The target is a protein containing DUF4160, a domain of unknown function. The site in question combines a helical face rich in lysine and arginine with neighbouring strands and loops.

Target sequence: MPNYFTFLGLKLYFWSNEGNEPIHVHVAHGKPSLSSTKFWILSDGSCQQANNKGELSRKEIKLVTKFIVKNYDEICETWKDFYNLKEITFYK

Starting nanobody sequence: DVQLQASGGGSVQAGGSLRLSCVASQNIVSDYLMGWYRQVPGSQRERVALIIDDVIKYAGSVEGRFTISRDNAKNSIYLQMNNLKPEDSAVYYCRARLGGDYWGQGTQVTVSS

The two are predicted to dock like this:
Amino acid sequence: MPNYFTFLGLKLYFWSNEGNEPIHVHVAHGKPSLSSTKFWILSDGSCQQANNKGELSRKEIKLVTKFIVKNYDEICETWKDFYNLKEITFYK
Amino acid sequence: DVQLQASGGGSVQAGGSLRLSCVASQNIVSDYLMGWYRQVPGSQRERVALIIDDVIKYAGSVEGRFTISRDNAKNSIYLQMNNLKPEDSAVYYCRARLGGDYWGQGTQVTVSS
Repeated sequence: MPNYFTFLGLKLYFWSNEGNEPIHVHVAHGKPSLSSTKFWILSDGSCQQANNKGELSRKEIKLVTKFIVKNYDEICETWKDFYNLKEITFYK
Repeated sequence: DVQLQASGGGSVQAGGSLRLSCVASQNIVSDYLMGWYRQVPGSQRERVALIIDDVIKYAGSVEGRFTISRDNAKNSIYLQMNNLKPEDSAVYYCRARLGGDYWGQGTQVTVSS
């Protein structure tokens, strides 16, 4: 099953075949979708929006950003566990 | 178009205190991921502190000594720096992100032993 977090009607998740990429999350309304918004998880404890294909509102982007910063360590550990990795590659 | 103006830098002796301010040109401090970064010549910018709503993060080297805060009415964030050490000497930058990514001009902090 996809590994994901749910809050306020949004889902944050990983795709099964992206383990060799820098750590990132996809965000969508409701169920996971091909049209999702992507955020890079950064080495400084923050994140960076890569696109907004999921058409999140400005308020939703704030909520996602806050969620990622608050849960940074858990997201990083979940990524490593999901892809069976020893270390994480960061986009920045 | 967002502009950020950082101020409050200066020279102090080790153990001293400074307070940095960053004012935004638009009413964004309540919604954006705000932060303070610092840079010494020849190095990459280092995250010092982040704030978004009630979530705050610090670099380990400054935790317990530095406090980030904000004043939404003044459209500003602050960095209270206590018990300053020579290794805190750097140019300090404020940063604002929500989709976009905006940097202020730096303010120099110099801590002499």

Residues are numbered sequentially along each chain, without an antibody numbering scheme. Every structure and binding effect described here was predicted by computer, not measured.

At the start, the nanobody's CDR1 and CDR2 loops lay against the target's helix around Lys62, Thr65, Lys66 and Val69. CDR3 reached both helix and strand, while framework residues held the target's Asp44. Each design was built on the current lead, initially this starting nanobody, and its changes were kept only if it became the new lead.

## Design 1: positions 33 and 97

With leucine 33 to glutamate in CDR1 and arginine 97 to threonine in CDR3, predicted affinity declined sharply. Leu33 had rested on the target's Thr65 and Val69; glutamate instead hydrogen-bonded to the target's Ser46. Thr97 lost arginine's bond to that serine, and the nanobody's Arg95 lost its salt bridge to the target's Asp44. Replacing a greasy contact with a charge may have been costly, though either change could be responsible.

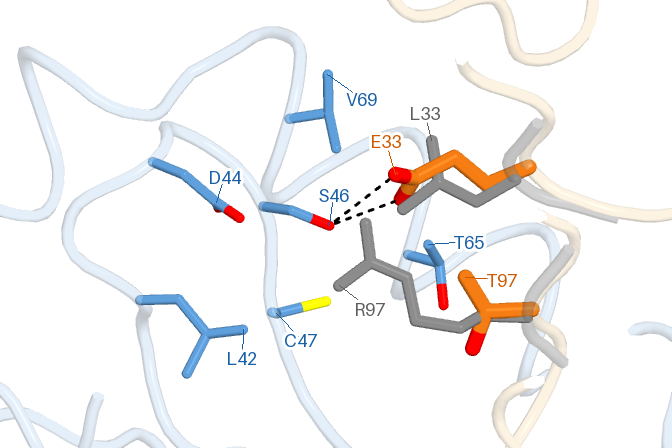
Leucine 33 to glutamate and arginine 97 to threonine near the target's Ser46, Thr65 and Val69, with old side chains gray, new ones orange and target residues blue. Here and below, any dashes link polar atoms that lie close in one sampled model; only those that persist from model to model count as bonds in the text.

## Design 2: positions 52 and 97

On this prediction, isoleucine 52 to proline in CDR2 and arginine 97 to glutamine would make binding much weaker. Ile52 had leaned on the target's Thr65 and Lys66, but the variant could not be placed reliably. Proline restricts the backbone and might have distorted the loop.

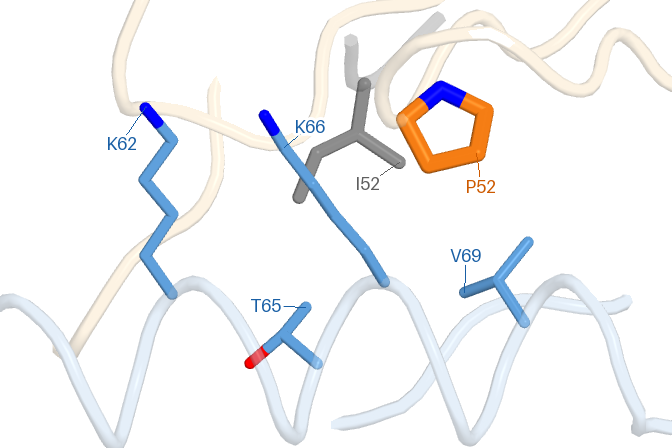
Isoleucine 52 to proline beside the target's Thr65 and Lys66.

## Design 3: positions 53 and 98

With aspartate 53 to asparagine in CDR2 and leucine 98 to tryptophan in CDR3, the nanobody's hold was expected to loosen greatly. Asp53 had paired with the target's Lys62 and Lys66, and Leu98 had nestled against its Arg58, Ile61 and Lys62. No dependable model of the complex emerged, leaving lost charge and added bulk as possible causes.

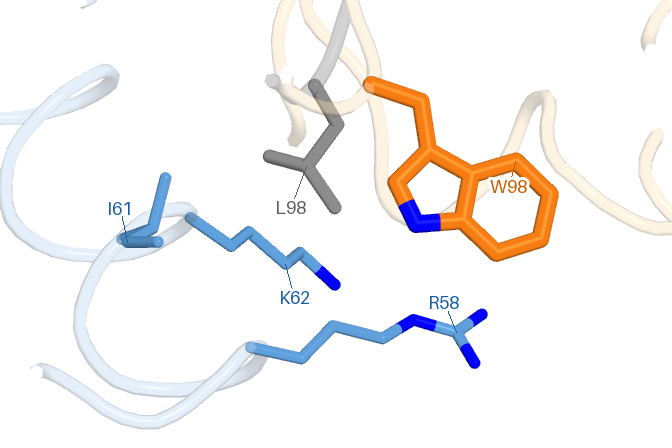
Leucine 98 to tryptophan near the target's Arg58, Ile61 and Lys62.

## Design 4: positions 50 and 99

Next came leucine 50 to valine in CDR2 and glycine 99 to serine in CDR3, which diminished predicted binding. Leu50 had sat against the target's Ser46, whereas the shorter valine only grazed its Val69. Ser99, like glycine, just brushed the target's Gln49, so the lost packing seemed the likelier cause.

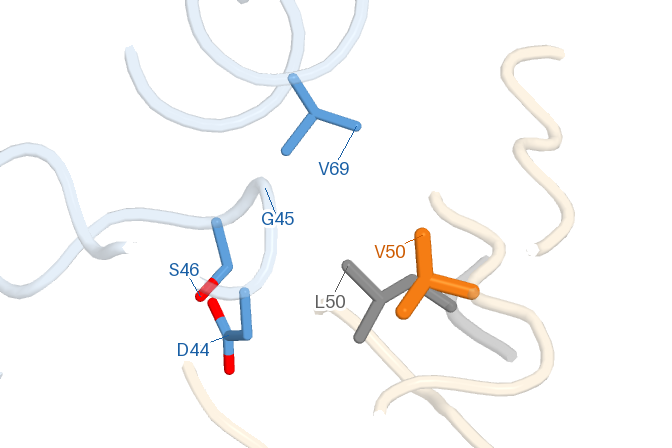
Leucine 50 to valine near the target's Ser46 and Val69.

## Design 5: positions 57 and 99

For the variant with lysine 57 to arginine in CDR2 and glycine 99 to aspartate, predicted affinity improved. Lys57 had contacted the target's Val69, including its backbone. Arginine kept the packing, extended it to Tyr72 and formed a salt bridge with Asp73. Meanwhile, the nanobody's Asp99 paired with the target's Arg58. Both changes met an opposite charge, so either could have helped. This design became the current lead.

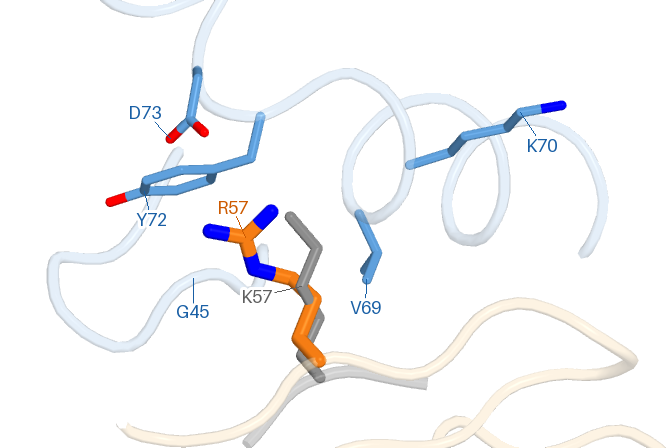
Lysine 57 to arginine beside the target's Val69, Tyr72 and Asp73.

## Design 6: positions 50 and 98

Leucine 50 to tryptophan and leucine 98 to valine were predicted to make binding far weaker. The leucines had covered the target's Ser46 and its helix around Ile61, respectively. One replacement was larger and the other smaller, but the modelled arrangement was too uncertain to show which fitted poorly.

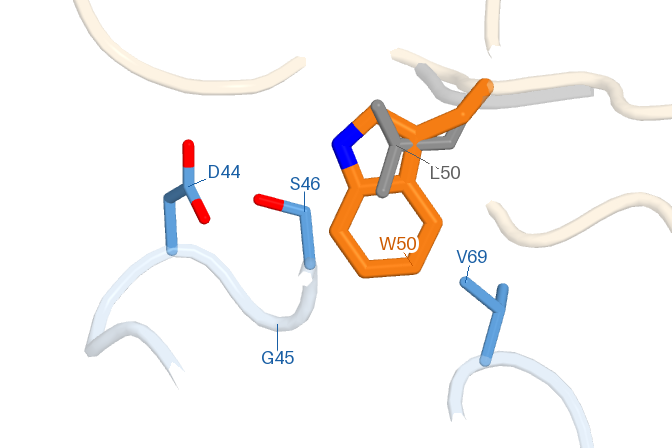
Leucine 50 to tryptophan near the target's Asp44, Gly45 and Ser46.

## Design 7: positions 98 and 99

With leucine 98 to aspartate and aspartate 99 to tryptophan, the modelled hold loosened. Asp98 made no lasting contact where leucine had touched the target's Ile61, Lys62 and Thr65. Trp99 lay against the target's Gln49 but gave up the salt bridge to Arg58, which also lost its hydrogen bond from the nanobody's Tyr32. The new ring apparently could not make up for these losses.

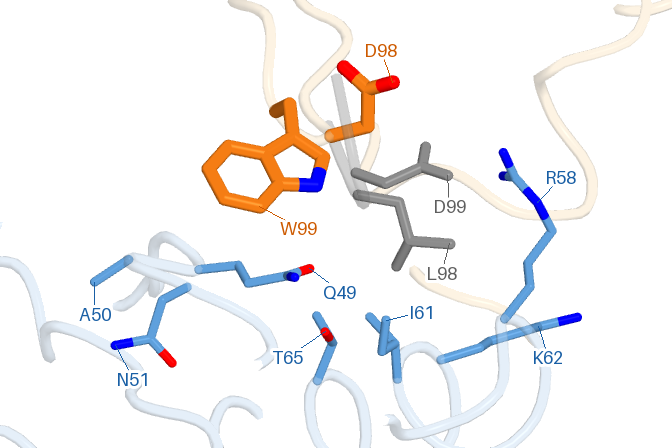
Leucine 98 to aspartate and aspartate 99 to tryptophan near the target's Gln49, Arg58 and Ile61.

## Design 8: position 100

Here glycine 100 to aspartate was examined in CDR3, and predicted binding was enhanced. Glycine had made no consistent contact, and aspartate only skimmed the target's Arg58. Elsewhere, the nanobody's Arg97 lost a salt bridge to the target's Asp44, and Leu98 left the target's Thr65. The contacts did not explain the gain, although extra negative charge near a positive helix might. This design became the current lead.

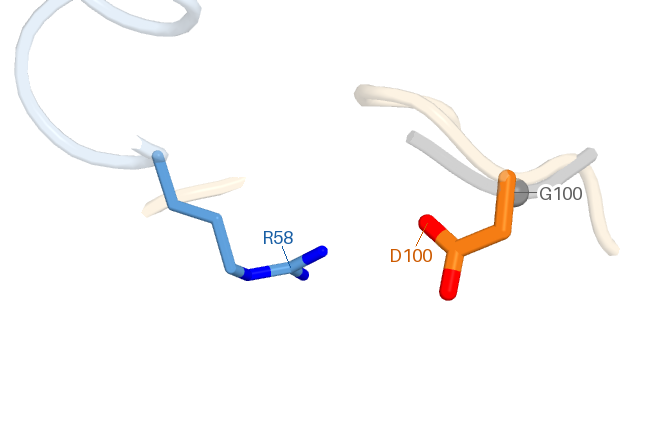
Glycine 100 to aspartate near the target's Arg58.

## Design 9: positions 50 and 53

For the variant with leucine 50 to asparagine and aspartate 53 to glutamine, computed affinity declined steeply. Asn50 left the target's Ser46 and scarcely reached Asp44. Neutral Gln53 merely brushed the target's Lys66, losing aspartate's salt bridges to it and Lys62. Both amides tried at position 53 had now fared poorly, suggesting that charge mattered, though neither came alone.

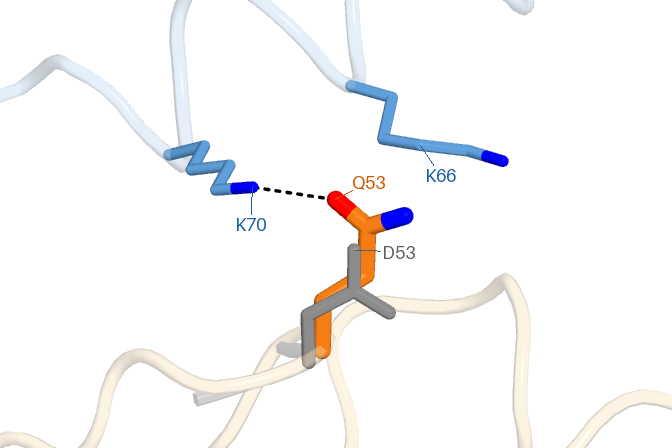
Aspartate 53 to glutamine near the target's Lys66 and Lys70, with the old binder laid onto the new pose.

## Design 10: position 98

On this prediction, leucine 98 to arginine would make binding weaker. Arginine gave up leucine's packing on the target's Ile61 and Lys62 and lay against the like-charged Arg58. The nanobody's Tyr32 and Asp99 lost their bonds to Arg58, and Asp31 lost its salt bridge to Lys62. In this setting, the added positive charge seemed to unsettle the surrounding pairs.

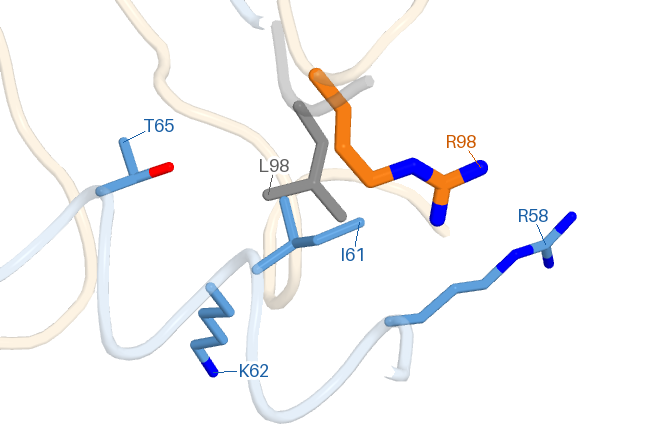
Leucine 98 to arginine beside the target's Arg58, Ile61 and Lys62.

## Design 11: positions 52 and 98

With isoleucine 52 to proline and leucine 98 to valine, the hold was expected to loosen drastically. Both original residues had pressed against the target's helix, and the variant yielded no trustworthy complex. Each change had appeared in an earlier poor design, but always with a partner, so their separate costs remained unknown.

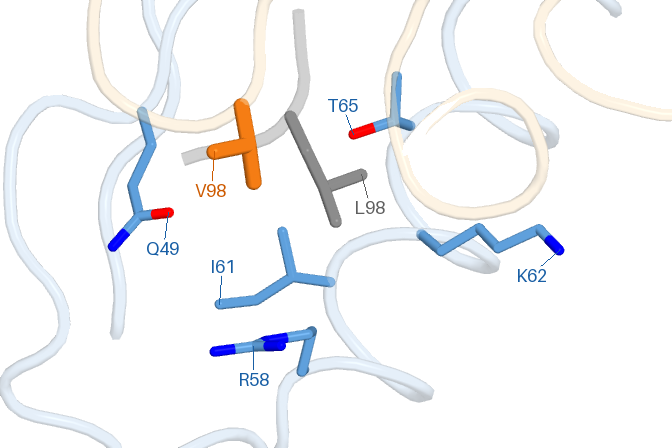
Leucine 98 to valine near the target's Arg58, Ile61 and Lys62.

## Design 12: positions 50 and 57

Leucine 50 to histidine and arginine 57 to tyrosine were examined together, and modelled binding was diminished. His50 traded the target's Ser46 for Val69. Tyr57 found no stable partner, forfeiting arginine's packing on the target's Val69 and Tyr72 and its salt bridge to Asp73. An uncharged ring probably could not replace that long, positive side chain.

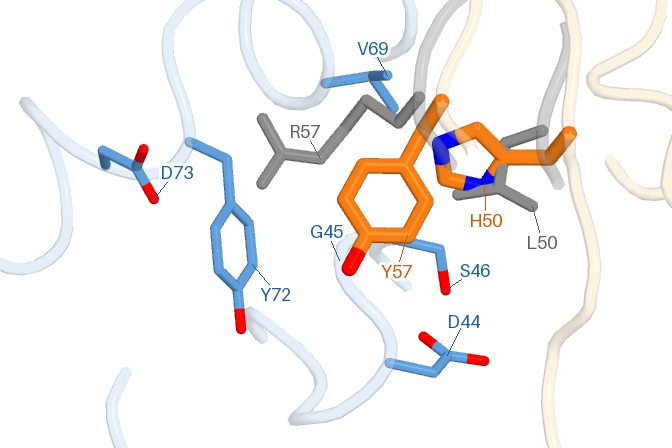
Leucine 50 to histidine and arginine 57 to tyrosine near the target's Ser46, Val69, Tyr72 and Asp73.

## Design 13: position 30

For the serine 30 to glutamate variant in CDR1, predicted affinity held about steady. Both residues hydrogen-bonded to the target's Lys62 through their own backbone, which probably explains why the side chain mattered little. Ser30 stayed.

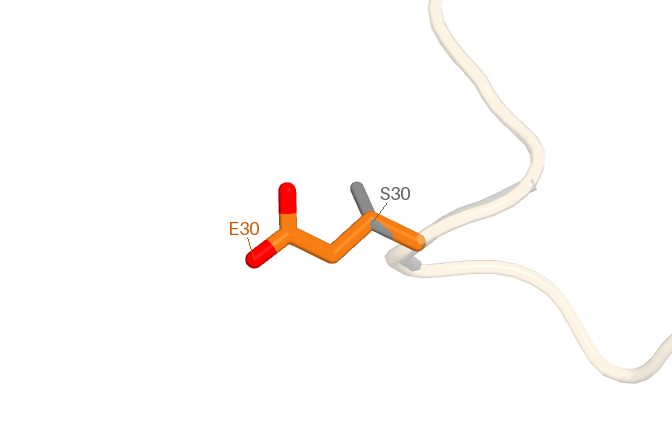
Serine 30 to glutamate, with no target residue close enough to be drawn.

## Design 14: positions 31 and 52

Aspartate 31 to glycine in CDR1 and isoleucine 52 to valine were predicted to make binding much weaker. Glycine could not keep the salt bridge to the target's Lys62, while valine shifted from the target's Thr65 toward Val69, retaining Lys66. The nanobody's Ser30 and Leu33 also lost contacts with the helix. Trimming both side chains may have unseated the loops.

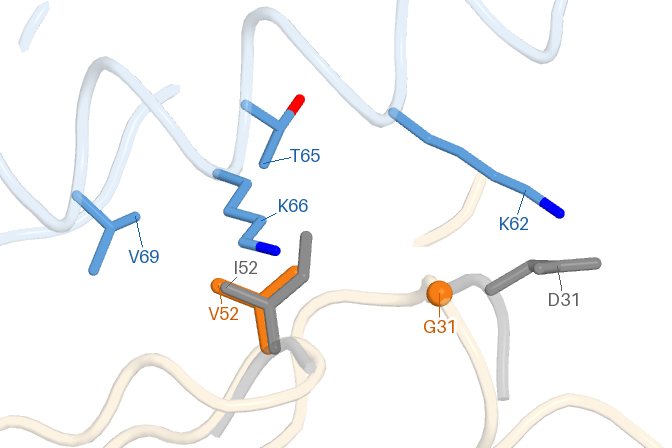
Aspartate 31 to glycine and isoleucine 52 to valine near the target's Lys62, Thr65, Lys66 and Val69.

## Design 15: positions 97 and 98

With arginine 97 to isoleucine and leucine 98 to arginine, the hold was expected to tighten. Arg97 had hydrogen-bonded to the target's Ser46 and Cys47 backbone; isoleucine instead packed against Gln48. Arg98 touched the target's Ile61 and made a backbone-to-backbone hydrogen bond with Gln49, though it remained near Arg58. The nanobody's Arg95 picked up a bond to the target's Ser46.

Arg98 alone had lowered predicted binding on the same lead, so Ile97 made the difference, perhaps by letting CDR3 settle along the strand while cancelling the added charge. Ile97 was never tried alone. This design became the current lead.

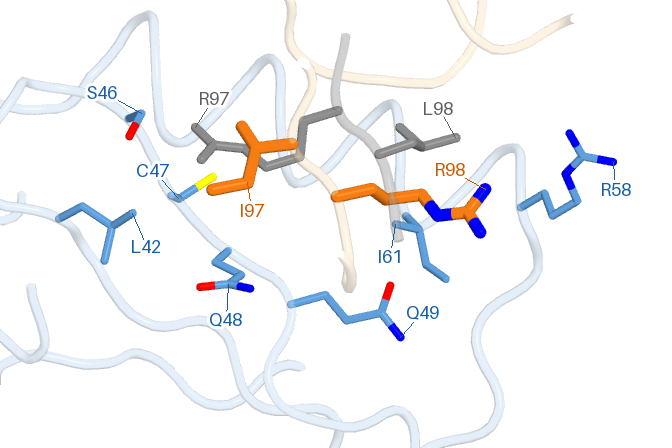
Arginine 97 to isoleucine and leucine 98 to arginine beside the target's Gln48, Gln49, Arg58 and Ile61.

## Design 16: positions 99 and 101

Aspartate 99 to serine and aspartate 101 to glutamate, both in CDR3, left predicted binding essentially unaffected. By now Asp99 bonded through its backbone to the target's Gln48 and rested on Gln49, and serine did the same. Glu101 preserved aspartate's salt bridge to the target's Lys92. Neither change was kept.

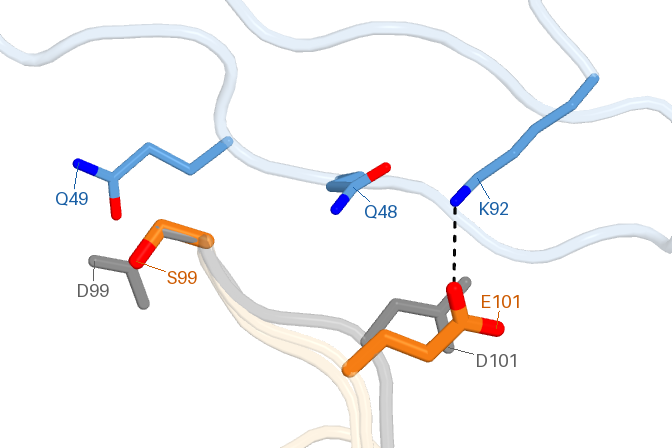
Aspartate 99 to serine and aspartate 101 to glutamate near the target's Gln48, Gln49 and Lys92.

## Design 17: positions 57 and 98

For the variant with arginine 57 to lysine and arginine 98 to tyrosine, computed affinity declined. Tyr98 kept the contacts with the target's Gln49 and Ile61 without bringing a like charge near Arg58. Lys57, however, contacted the target's Val69 but lost Tyr72 and Asp73. That shorter reach seemed the likelier cause, though the nanobody's Arg95 also lost its bond to Ser46.

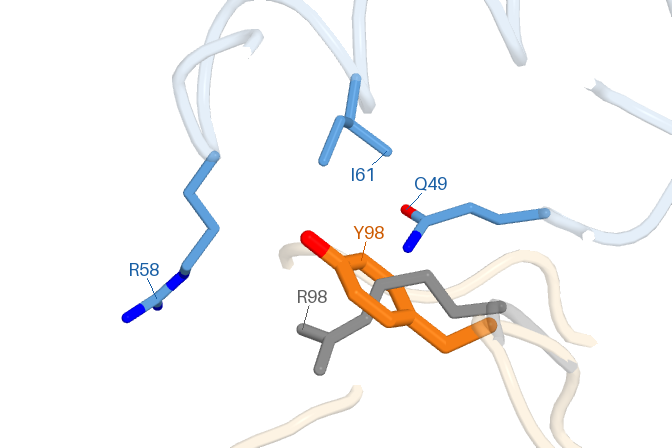
Arginine 98 to tyrosine near the target's Gln49, Arg58 and Ile61.

## Design 18: positions 33 and 50

On this prediction, leucine 33 to phenylalanine and leucine 50 to arginine would make binding far weaker. Both leucines had touched the target's Ser46, with Leu33 also covering Thr65 and Val69. Larger residues may have crowded this patch, but no convincing bound structure was available to confirm it.

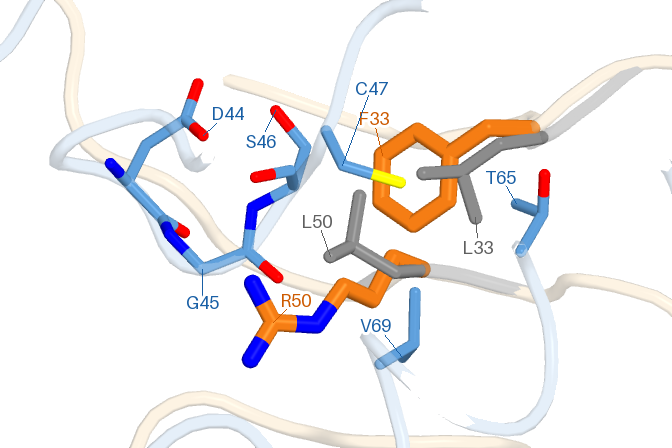
Leucine 33 to phenylalanine and leucine 50 to arginine near the target's Ser46, Thr65 and Val69, with the variant laid onto the earlier design's pose.

## Design 19: position 31

With aspartate 31 to glutamate, the nanobody's grip was expected to hold roughly unchanged. Asp31 now formed a salt bridge with the target's Arg58, whereas glutamate only brushed Arg58 and Lys62. Negative charge nearby may have been enough without an exact pairing. Asp31 stayed.

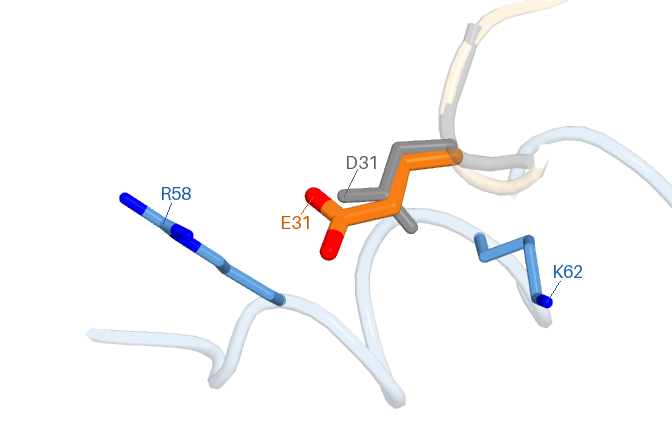
Aspartate 31 to glutamate near the target's Arg58 and Lys62.

## The resulting nanobody

Design 15 was the best overall, carrying Arg57, Ile97, Arg98, Asp99 and Asp100. It was predicted to bind far better than the starting nanobody, with a confidently modelled interface.

Final sequence: DVQLQASGGGSVQAGGSLRLSCVASQNIVSDYLMGWYRQVPGSQRERVALIIDDVIRYAGSVEGRFTISRDNAKNSIYLQMNNLKPEDSAVYYCRAIRDDDYWGQGTQVTVSS

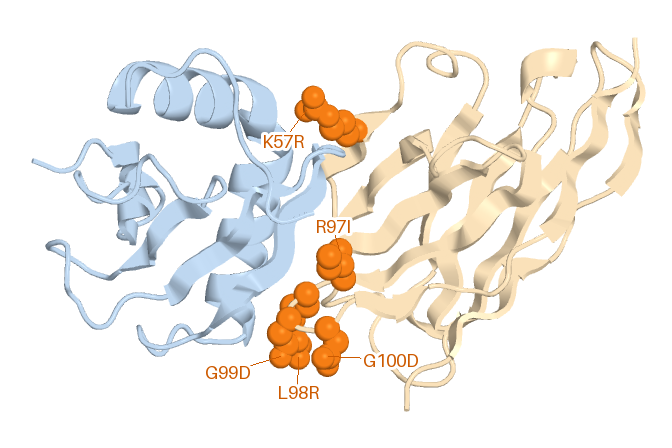
The whole final complex, with the target pale blue, the binder pale orange and side chains that differ from the start as orange spheres.

## What this target wants

The predictions favor acidic binder residues facing the target's Arg58, Lys62 and Lys66: aspartates at 53 and 54, either acid at 31, and aspartate at 100, the only change that helped on its own. Where the target turns acidic, they favor positive partners, with Arg57 reaching Asp73 and Arg95 joining the framework's Tyr37 and Arg47 around Asp44.

Between these charges, they favor medium-sized aliphatic side chains. The binder's Leu33, Leu50, Ile52 and Val55 covered the surface around the target's Ser46, Thr65 and Val69. In CDR3, they favor Ile97 together with Arg98, with backbone bonds to the target's Gln48 and Gln49 and an acid at 101 for its Lys92. Positions 30 and 99, which bonded through their backbones in the final design, tolerated the alternatives tried there.

The predictions argue against neutralizing Asp53, replacing Arg57, or introducing Arg98 while Arg97 remains. They also disfavor disturbing Leu33, Leu50 or Ile52, though those positions were only ever changed alongside another.